The target was a bacterial DUF2750 domain-containing protein.

Target sequence: MDKGFESSPEFKAMIKKSARDRYIYSVKRIADWEEAWSLKLNDGFVTTSDKEGNLSMPIWPFKEYAMKCIGDEWEDCKTQKIHLNTLLEEILTNLSEEGTYVVVFKVPEDPEFARVSADDFKNNLLYECS

Starting minibinder sequence: SLQDKIEEILERFGFELISSNDKHLKFQGKKNKKQKIVVEVENLDITLPAGGVSRKILKEIVKELMKLQKEAKQ

The predicted pose of the binder on its target:
């Protein structure tokens, strides 16, 4: 675990940014580092619902951001790295077929977050990689 | 009560309540104890994080919870 990143100016600034800024940052960092992070409970990725009944899978650009979301409701969860190829070719494809959204860079107790279709997220990542 | 109705719905899908507090009802699969569903209730708005449960089943559970939520607002 890199304690230095959680104390970095980048980490502290980004958790206070708008949902839009956190989304743009996340797409760039995931494309750059060729990896993303989510949470697992036992053998399955965490899935959430909203008031309209839509399902979402949460994604973060770095492990430390996902770790901050481990709490009461997600206390038994563990962070899980997802390689970019697996994200693009397997996970986002499956989410798109199910009609499940992606929630990108959620921060604790902030009700504002980016929710996007799996297809839109995939296209944004592919564009950034081009 | 709202909690009793939520428990009744989750039990129909094979889940049992294992803990609760002011904000969360935590459920576990009766046949597969690796399956977890947490139901968050805030001002009659019901959402759930879940792990180890198929999204098809989750959509069905969410549909029932939305019906309950609409009834509670009446």
């Amino acid at each position: 675990m890199d304690k230095g990143f959680e104390s970095s100016p980048e980490f502290k600034a980004m958790i206070k940014k708008s949902a839009r800024d956190r989304y743009i940052y996340s797409v760039k960092r995931i494309a750059d580092w060729e990896e993303a992070w989510s949470l697992k409970l036992n053998d399955g990725f965490v899935t959430t619902s909203d008031k309209e009944g839509n399902l979402s899978m949460p994604i973060w650009p770095f492990k430390e951001y996902a770790m901050k979301c481990i709490g009461d409701e997600w206390e038994d969860c563990k962070t899980q790295k997802i390689h970019l190829n697996t994200l693009l070719e397997e996970i986002l494809t499956n989410l798109s077929e199910e009609g499940t959204y992606v929630v990108v860079f959620k921060v604790p107790e902030d009700p504002e977050f980016a929710r996007v279709s799996a297809d839109d997220f995939k296209n944004n990542l592919l564009y950034e990689c081009s | 009560s709202l909690q009793d109705k939520i428990e009744e719905i989750l039990e129909r899908f094979g889940f049992e309540l294992i803990s609760s507090n002011d904000k969360h009802l935590k459920f576990q699969g009766k046949k597969n104890k690796k399956q977890k569903i947490v139901v968050e209730v805030e001002n009659l708005d019901i959402t759930l994080p879940a792990g180890g449960v198929s999204r098809k089943i989750l959509k069905e559970i969410v549909k029932e919870l939305m019906k309950l939520q609409k009834e509670a607002k009446q």

All structures and binding outcomes described here were predicted by computation, and none was measured.

The first mutant changed binder Leu48 to Trp, in the fourth strand, where the leucine's backbone hydrogen-bonded to target Ser49. The modelled interface deteriorated. No reliable binding arrangement emerged, perhaps because the indole was too bulky for a strand lying so close to the target.

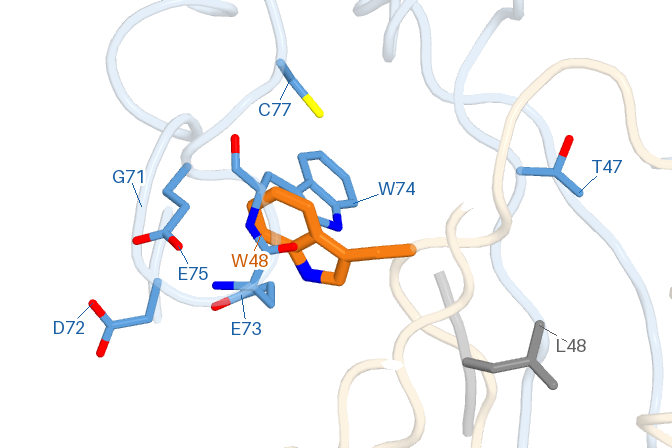
Leu48 to Trp laid onto the earlier pose near target Thr47, Glu73 and Trp74, with the old side chain gray, the new one orange and target residues blue. Each close-up shows one of several predicted models, with close polar atoms joined by dashes; the text counts only contacts that most of the models share.

In the loop after that strand, binder Ala50, whose backbone paired with target Thr47, was changed to Leu. This was predicted to stabilize the complex, and the mutant became the baseline. The pose shifted: the backbone at position 50 now paired with target Phe45, while the leucine lay against target Thr47 and Leu95. The larger hydrophobic side chain probably reached a nonpolar patch that alanine could not.

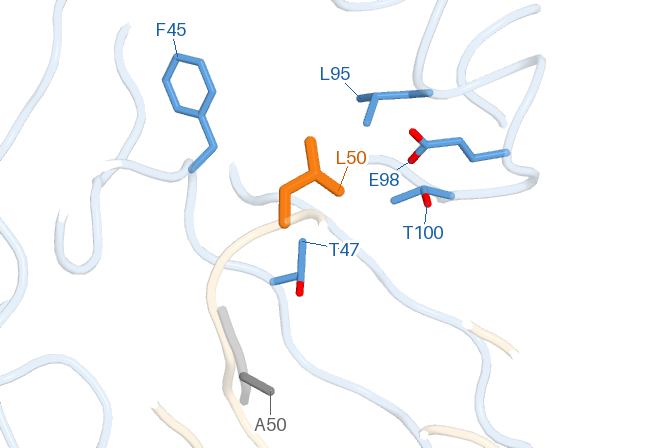
Ala50 to Leu, with the old binder laid onto the new pose, near target Phe45, Thr47 and Leu95.

The next mutant combined Lys34 to Arg, in a binder loop, with Lys59 to Gln, in the second helix. Lys34 had made a backbone hydrogen bond to target Asn42, and Lys59 had bonded to the backbone of target Glu52. The result was a much poorer predicted binder. Arg34 traded its bond for a salt bridge with target Asp43, and Gln59 found no lasting partner, but neither substitution could be blamed individually.

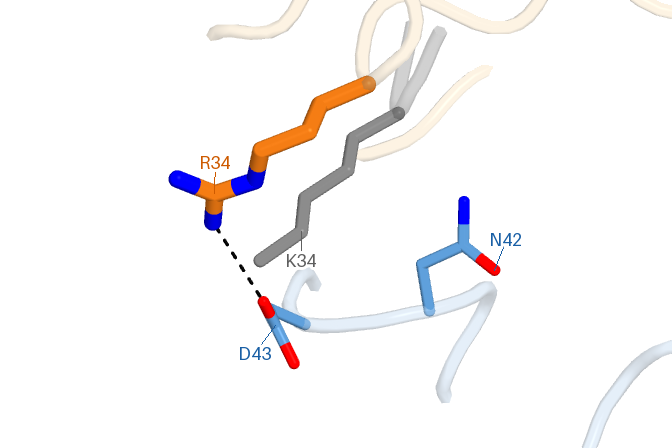
Lys34 to Arg beside target Asn42 and Asp43.

Ile6 to Val shortened a residue in the binder's first helix that had no steady contact with the target. The substitution was predicted to be harmful. Valine made no contact either, though binder Val38 and Thr47 lost theirs with target Glu73 and Thr48, so any effect was presumably indirect.

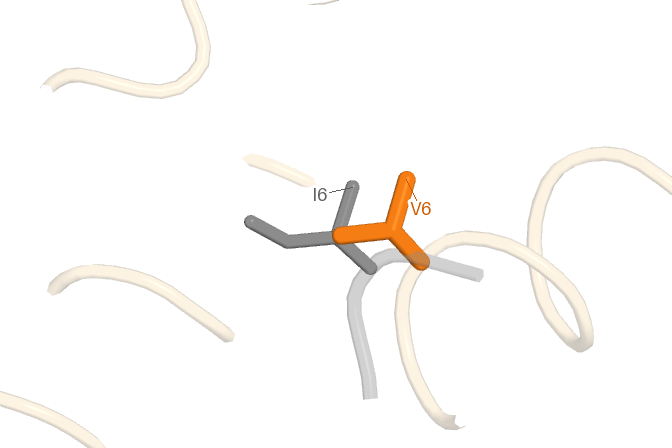
Ile6 to Val, with no target residue near enough to draw.

Binder Leu48, whose backbone now paired with target Thr47, was changed to Ile. The modelled interface deteriorated sharply. Isoleucine kept the pairing and touched target Leu55, while binder Asp45 lost its salt bridge to target Lys51 and binder Thr47 its hydrogen bond to target Thr48. These changes did not clearly explain so large a setback.

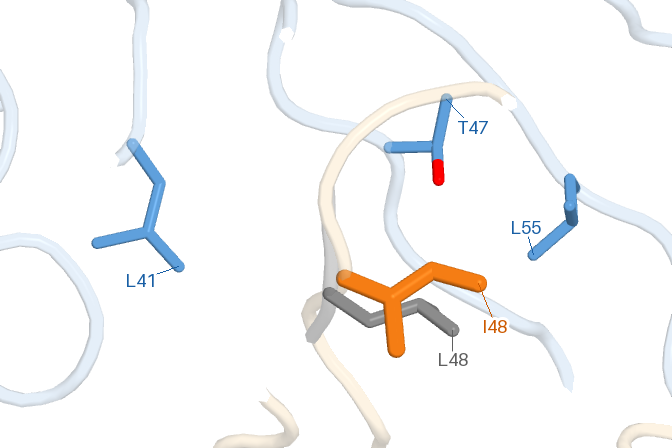
Leu48 to Ile among target Leu41, Thr47 and Leu55.

Leu48 to Phe put an aromatic ring at the same backbone-paired position. It was predicted to destabilize the complex severely. As with tryptophan, no dependable pose was found, suggesting little room for a rigid ring.

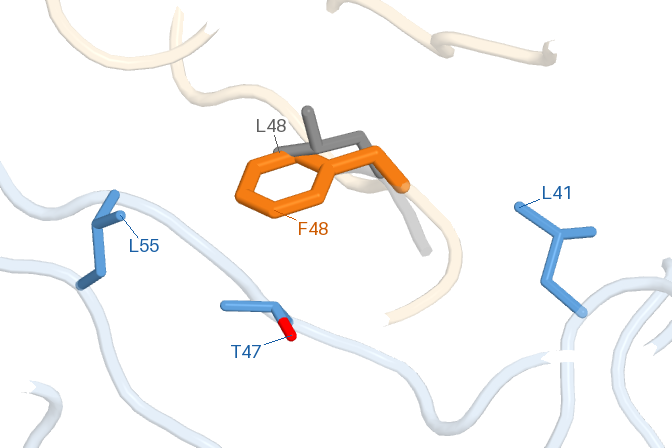
Leu48 to Phe near target Leu41, Thr47 and Leu55.

Val38 to Asp, in the binder's third strand, was combined with Thr47 to Lys, in the fourth. The valine had rested against target Glu73, and the threonine had hydrogen-bonded to target Thr48. The pair was predicted to be very harmful, and the model could not place the binder with confidence. A carboxylate beside Glu73 or the loss of the threonine could have been responsible.

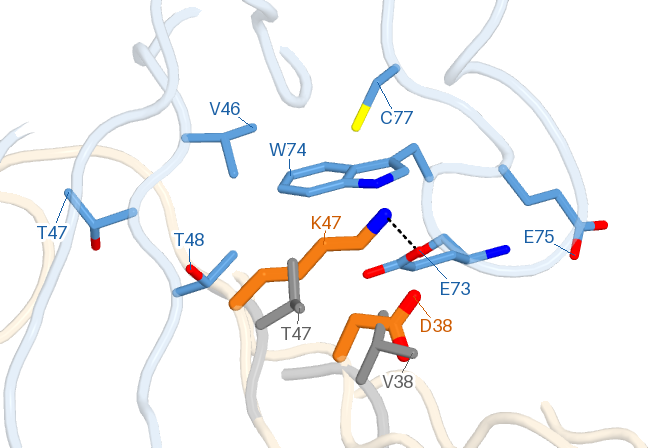
Thr47 to Lys and Val38 to Asp near target Thr48, Glu73 and Trp74.

Binder Thr47 to Asn exchanged the partner of target Thr48 for another neutral polar residue. This gave a far poorer predicted binder, with no settled pose. Hydrogen-bonding capacity alone was apparently insufficient.

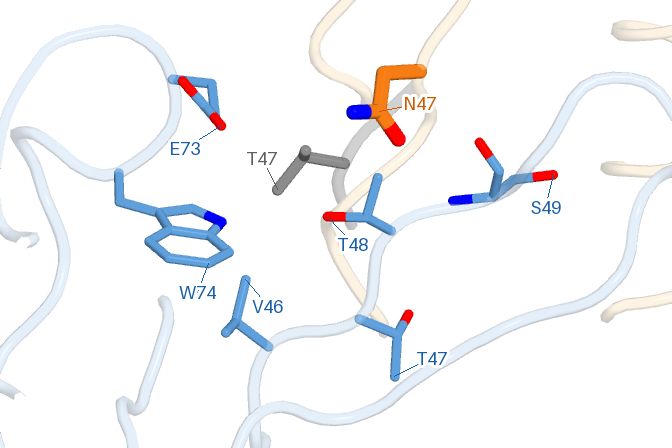
Thr47 to Asn laid onto the earlier pose near target Val46, Thr48 and Trp74.

Binder Thr47 to Asp offered target Thr48 a carboxylate in place of the hydroxyl. Again the modelled interface deteriorated greatly, leaving the binder's position uncertain. Lysine, asparagine and aspartate differ in charge, but all lack threonine's compact, branched shape, which favors a strand and probably positioned its hydroxyl.

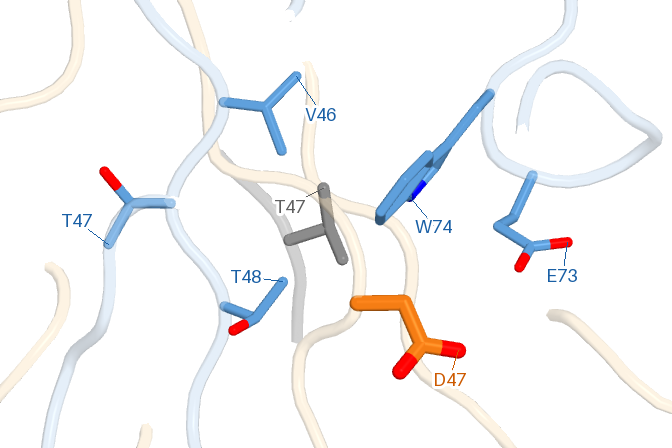
Thr47 to Asp near target Val46, Thr48 and Glu73.

Another mutant joined Val38 to Tyr with Leu48 to Val, at the binder positions touching target Glu73 and Thr47, respectively. Together they were predicted to destabilize the complex. Val48 preserved the backbone pairing and Tyr38 met target Leu41 instead, while binder His24 and Lys26 lost polar contacts with target Glu75. The mutant may have sat less well against that acidic loop.

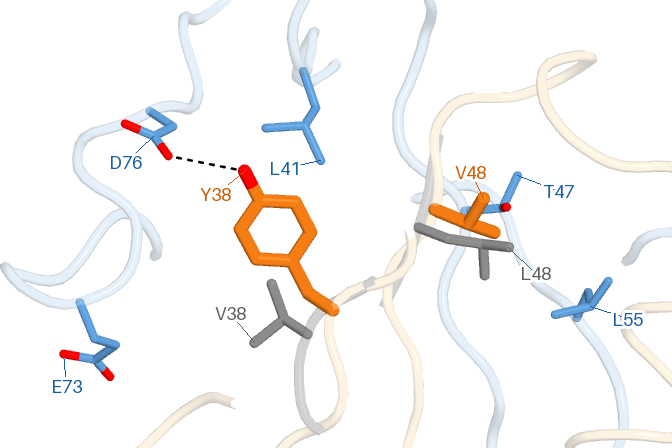
Leu48 to Val and Val38 to Tyr near target Leu41, Thr47, Leu55 and Glu73.

Lys34 to Asp, Leu48 to Ile and Gly52 to Val were then made together. Binder Lys34 and Leu48 had made backbone bonds to target Asn42 and Thr47, while Gly52, in a loop, had no regular partner. The modelled interface improved, and all three entered the baseline. Both backbone contacts survived, although Asp34 lay near the like-charged target Asp43, and Val52 made no steady contact. Binder Ile46 gained a backbone hydrogen bond to target Ser49, and binder Thr47 and Arg55 settled against target Val46 and Glu98. No single substitution could take credit, but the effect of Ile48 evidently depended on its companions.

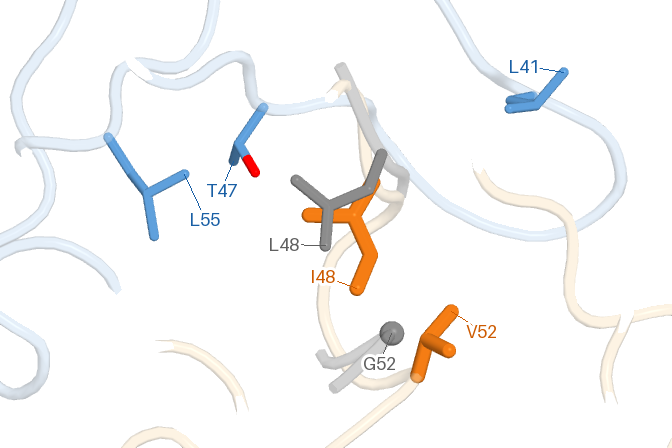
Leu48 to Ile and Gly52 to Val, with target Leu41, Thr47 and Leu55.

Ile6 to Val was next paired with Glu8 to Lys, both at first-helix positions without steady target contacts. This mutant was a better predicted binder and became the baseline. Neither new residue engaged the target, though binder Asp45 gained contact with target Asp50 and binder Val38 drew away from target Glu73. The charge reversal might have suited the acidic target, but the contacts did not explain the gain.

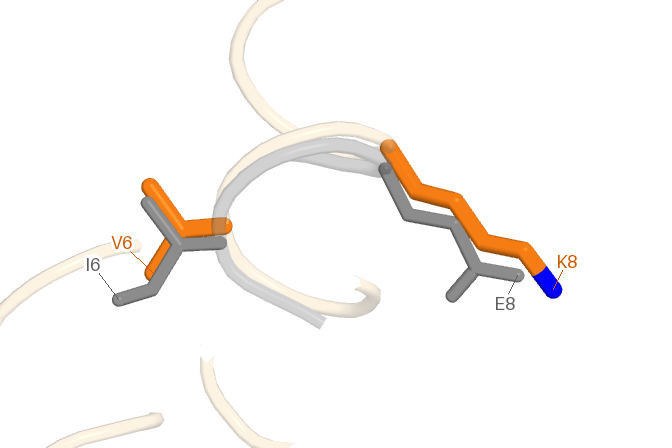
Ile6 to Val and Glu8 to Lys, with no target residue close enough to show.

Binder Val38, now only grazing target Leu41 and Glu73, was changed to Ile. The substitution was predicted to be very harmful. Isoleucine pressed against Leu41, and binder Asp45 lost its contact with target Asp50. As with tyrosine, reaching Leu41 brought no evident benefit, and the extra bulk may have disturbed the neighboring strand.

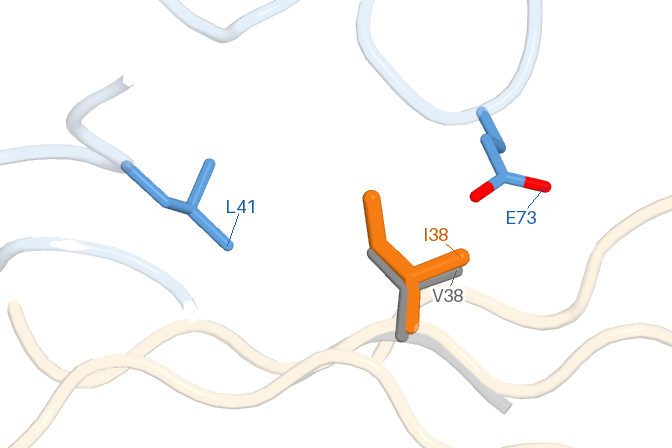
Val38 to Ile with target Leu41 and Glu73.

A further mutant combined Lys36 to Asn, Ile46 to Gln and Leu50 to Trp. Binder Lys36, in the third strand, had leaned on target Leu41, Ile46 had paired with target Ser49, and Leu50 had nestled against target Phe45, Thr47 and Leu95. The combination was predicted to destabilize the complex greatly. No credible pose remained. Tryptophan may have overfilled the leucine's site, but the other substitutions could also have contributed.

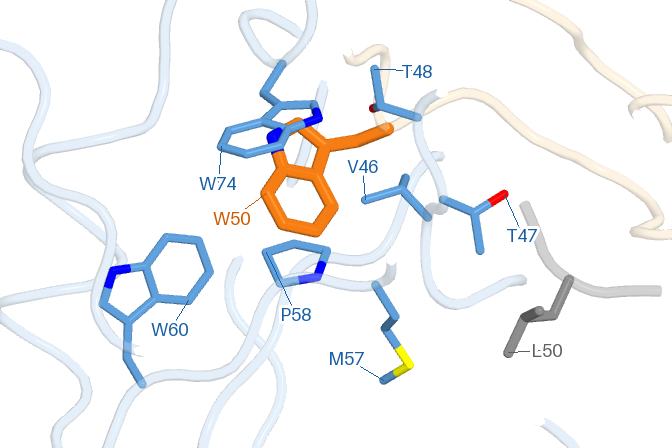
Leu50 to Trp laid onto the earlier pose near target Thr47, Met57 and Trp74.

Asp45 to Thr altered a residue in the binder's fourth strand that lay against target Ser49 and Asp50. It was predicted to be helpful and joined the baseline. Threonine kept those contacts, while binder Lys26, Val38 and Asn43 gained contacts with target Glu75, Glu73 and Lys51, respectively. Removing a negative charge beside Asp50 and supplying a strand-favoring residue were both plausible reasons.

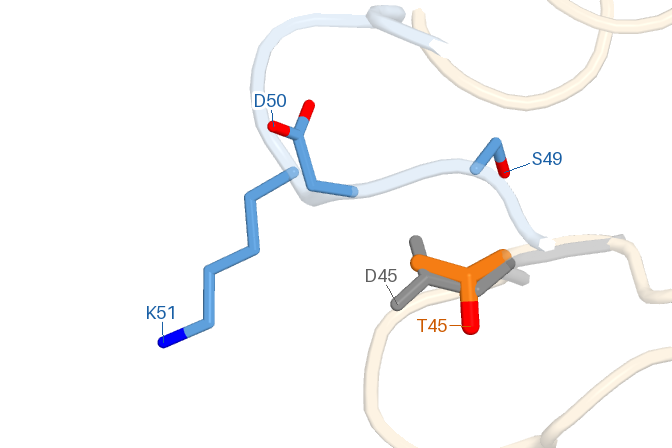
Asp45 to Thr beside target Ser49, Asp50 and Lys51.

Lys36 to Ile, Asn43 to Asp and Arg55 to Leu came together. Binder Lys36 had touched target Leu41, the loop residue Asn43 had touched target Lys51, and Arg55, in the second helix, had lain along target Glu98 and bonded to its backbone. The modelled interface deteriorated. Each new residue kept its neighbor, but Leu55 could not supply the hydrogen bond. That loss, or a more negative binder facing an acidic target, may have mattered.

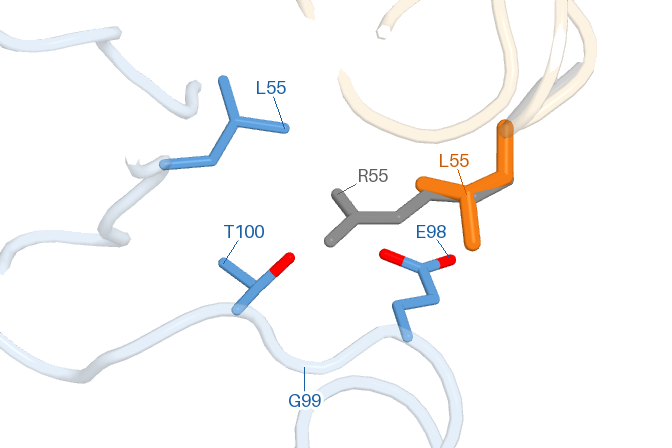
Arg55 to Leu near target Leu55, Glu98 and Thr100.

Lys36 to Ile was also made alone, at the binder's contact with target Leu41. It yielded a poorer predicted binder. Isoleucine still touched Leu41, but binder Lys26 lost its salt bridge to target Glu75, and binder Val38 left target Glu73. Lysine may have served better by offering both a nonpolar stem and a positive charge.

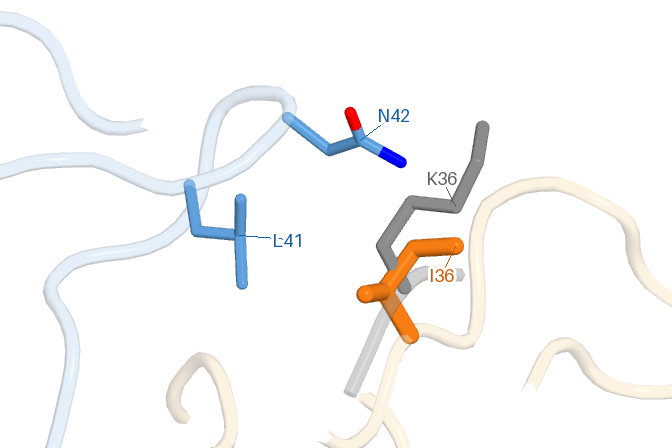
Lys36 to Ile beside target Leu41 and Asn42.

Val53 to Ala trimmed a binder loop residue with no persistent target contact. The substitution was predicted to be harmless but no improvement, and the baseline stayed. Alanine likewise had no partner, consistent with a side chain that contributed little to the interface.

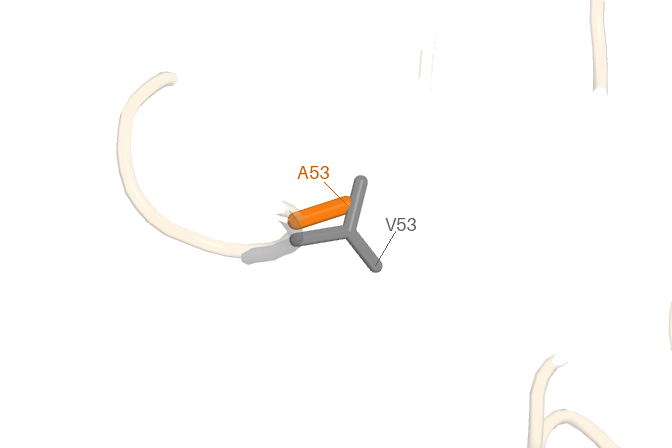
Val53 to Ala, with no target residue in drawing range.

Lys36 to Ile was then combined with Thr45 to Asp, at the binder residues touching target Leu41 and target Ser49 and Asp50, respectively. The modelled interface deteriorated severely. Ile36 stayed against Leu41, while Asp45 left Ser49 and Asp50 for a salt bridge with target Lys51. Since Ile36 alone had cost less, aspartate probably added to the harm despite its new ion pair.

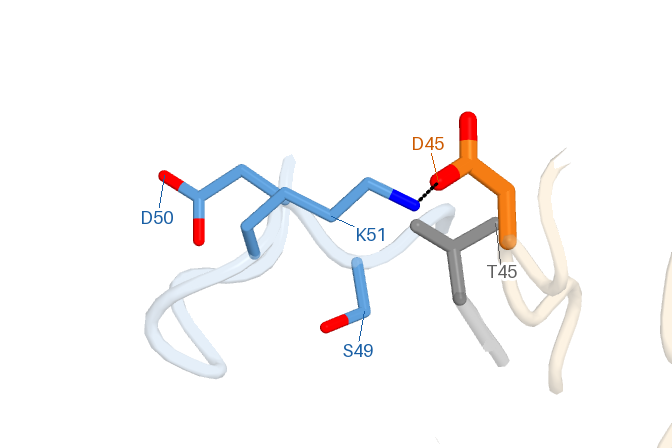
Thr45 to Asp near target Ser49, Asp50 and Lys51.

The best design was therefore the baseline established by Asp45 to Thr. It also carried Ile6 to Val, Glu8 to Lys, Lys34 to Asp, Leu48 to Ile, Ala50 to Leu and Gly52 to Val. It was a far better predicted binder than the starting design, with a confidently modelled interface.

Final sequence: SLQDKVEKILERFGFELISSNDKHLKFQGKKNKDQKIVVEVENLTITIPLGVVSRKILKEIVKELMKLQKEAKQ

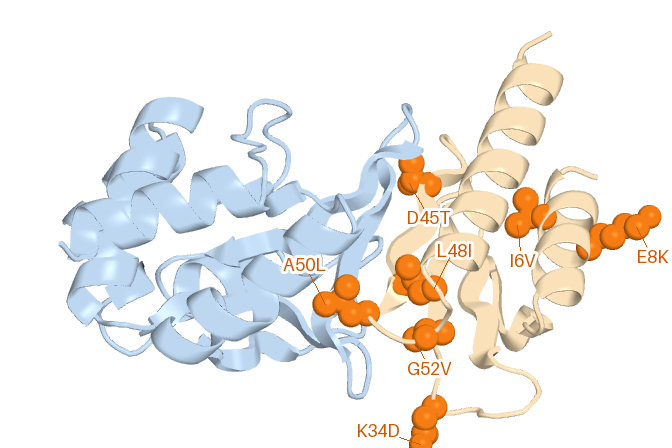
The whole final complex, with the target pale blue, the binder pale orange and side chains that differ from the start as orange spheres.

Overall, the predictions favored a binder whose fourth strand and following loop paired with the target's strand, joining binder Ile46, Ile48 and Leu50 to target Ser49, Thr47 and Phe45 through their backbones. Along this stretch they favored neutral threonine at binder position 45, threonine at 47 to bond with target Thr48, an aliphatic residue at 48, and leucine at 50 to cover target Phe45 and Leu95. Around it, the best model kept a small valine at binder position 38, Lys36 against target Leu41, His24 and Lys26 facing the acidic loop from target Asp72 to Asp76, and Arg55 at target Glu98.

The predictions disfavored aromatic rings at binder position 48, every tested replacement of Thr47, extra bulk at 38, isoleucine at 36 and a negative charge at 45. A new salt bridge or hydrophobic contact did not by itself make a better predicted binder, and substitutions such as Leu48 to Ile had to be judged alongside the rest of the sequence.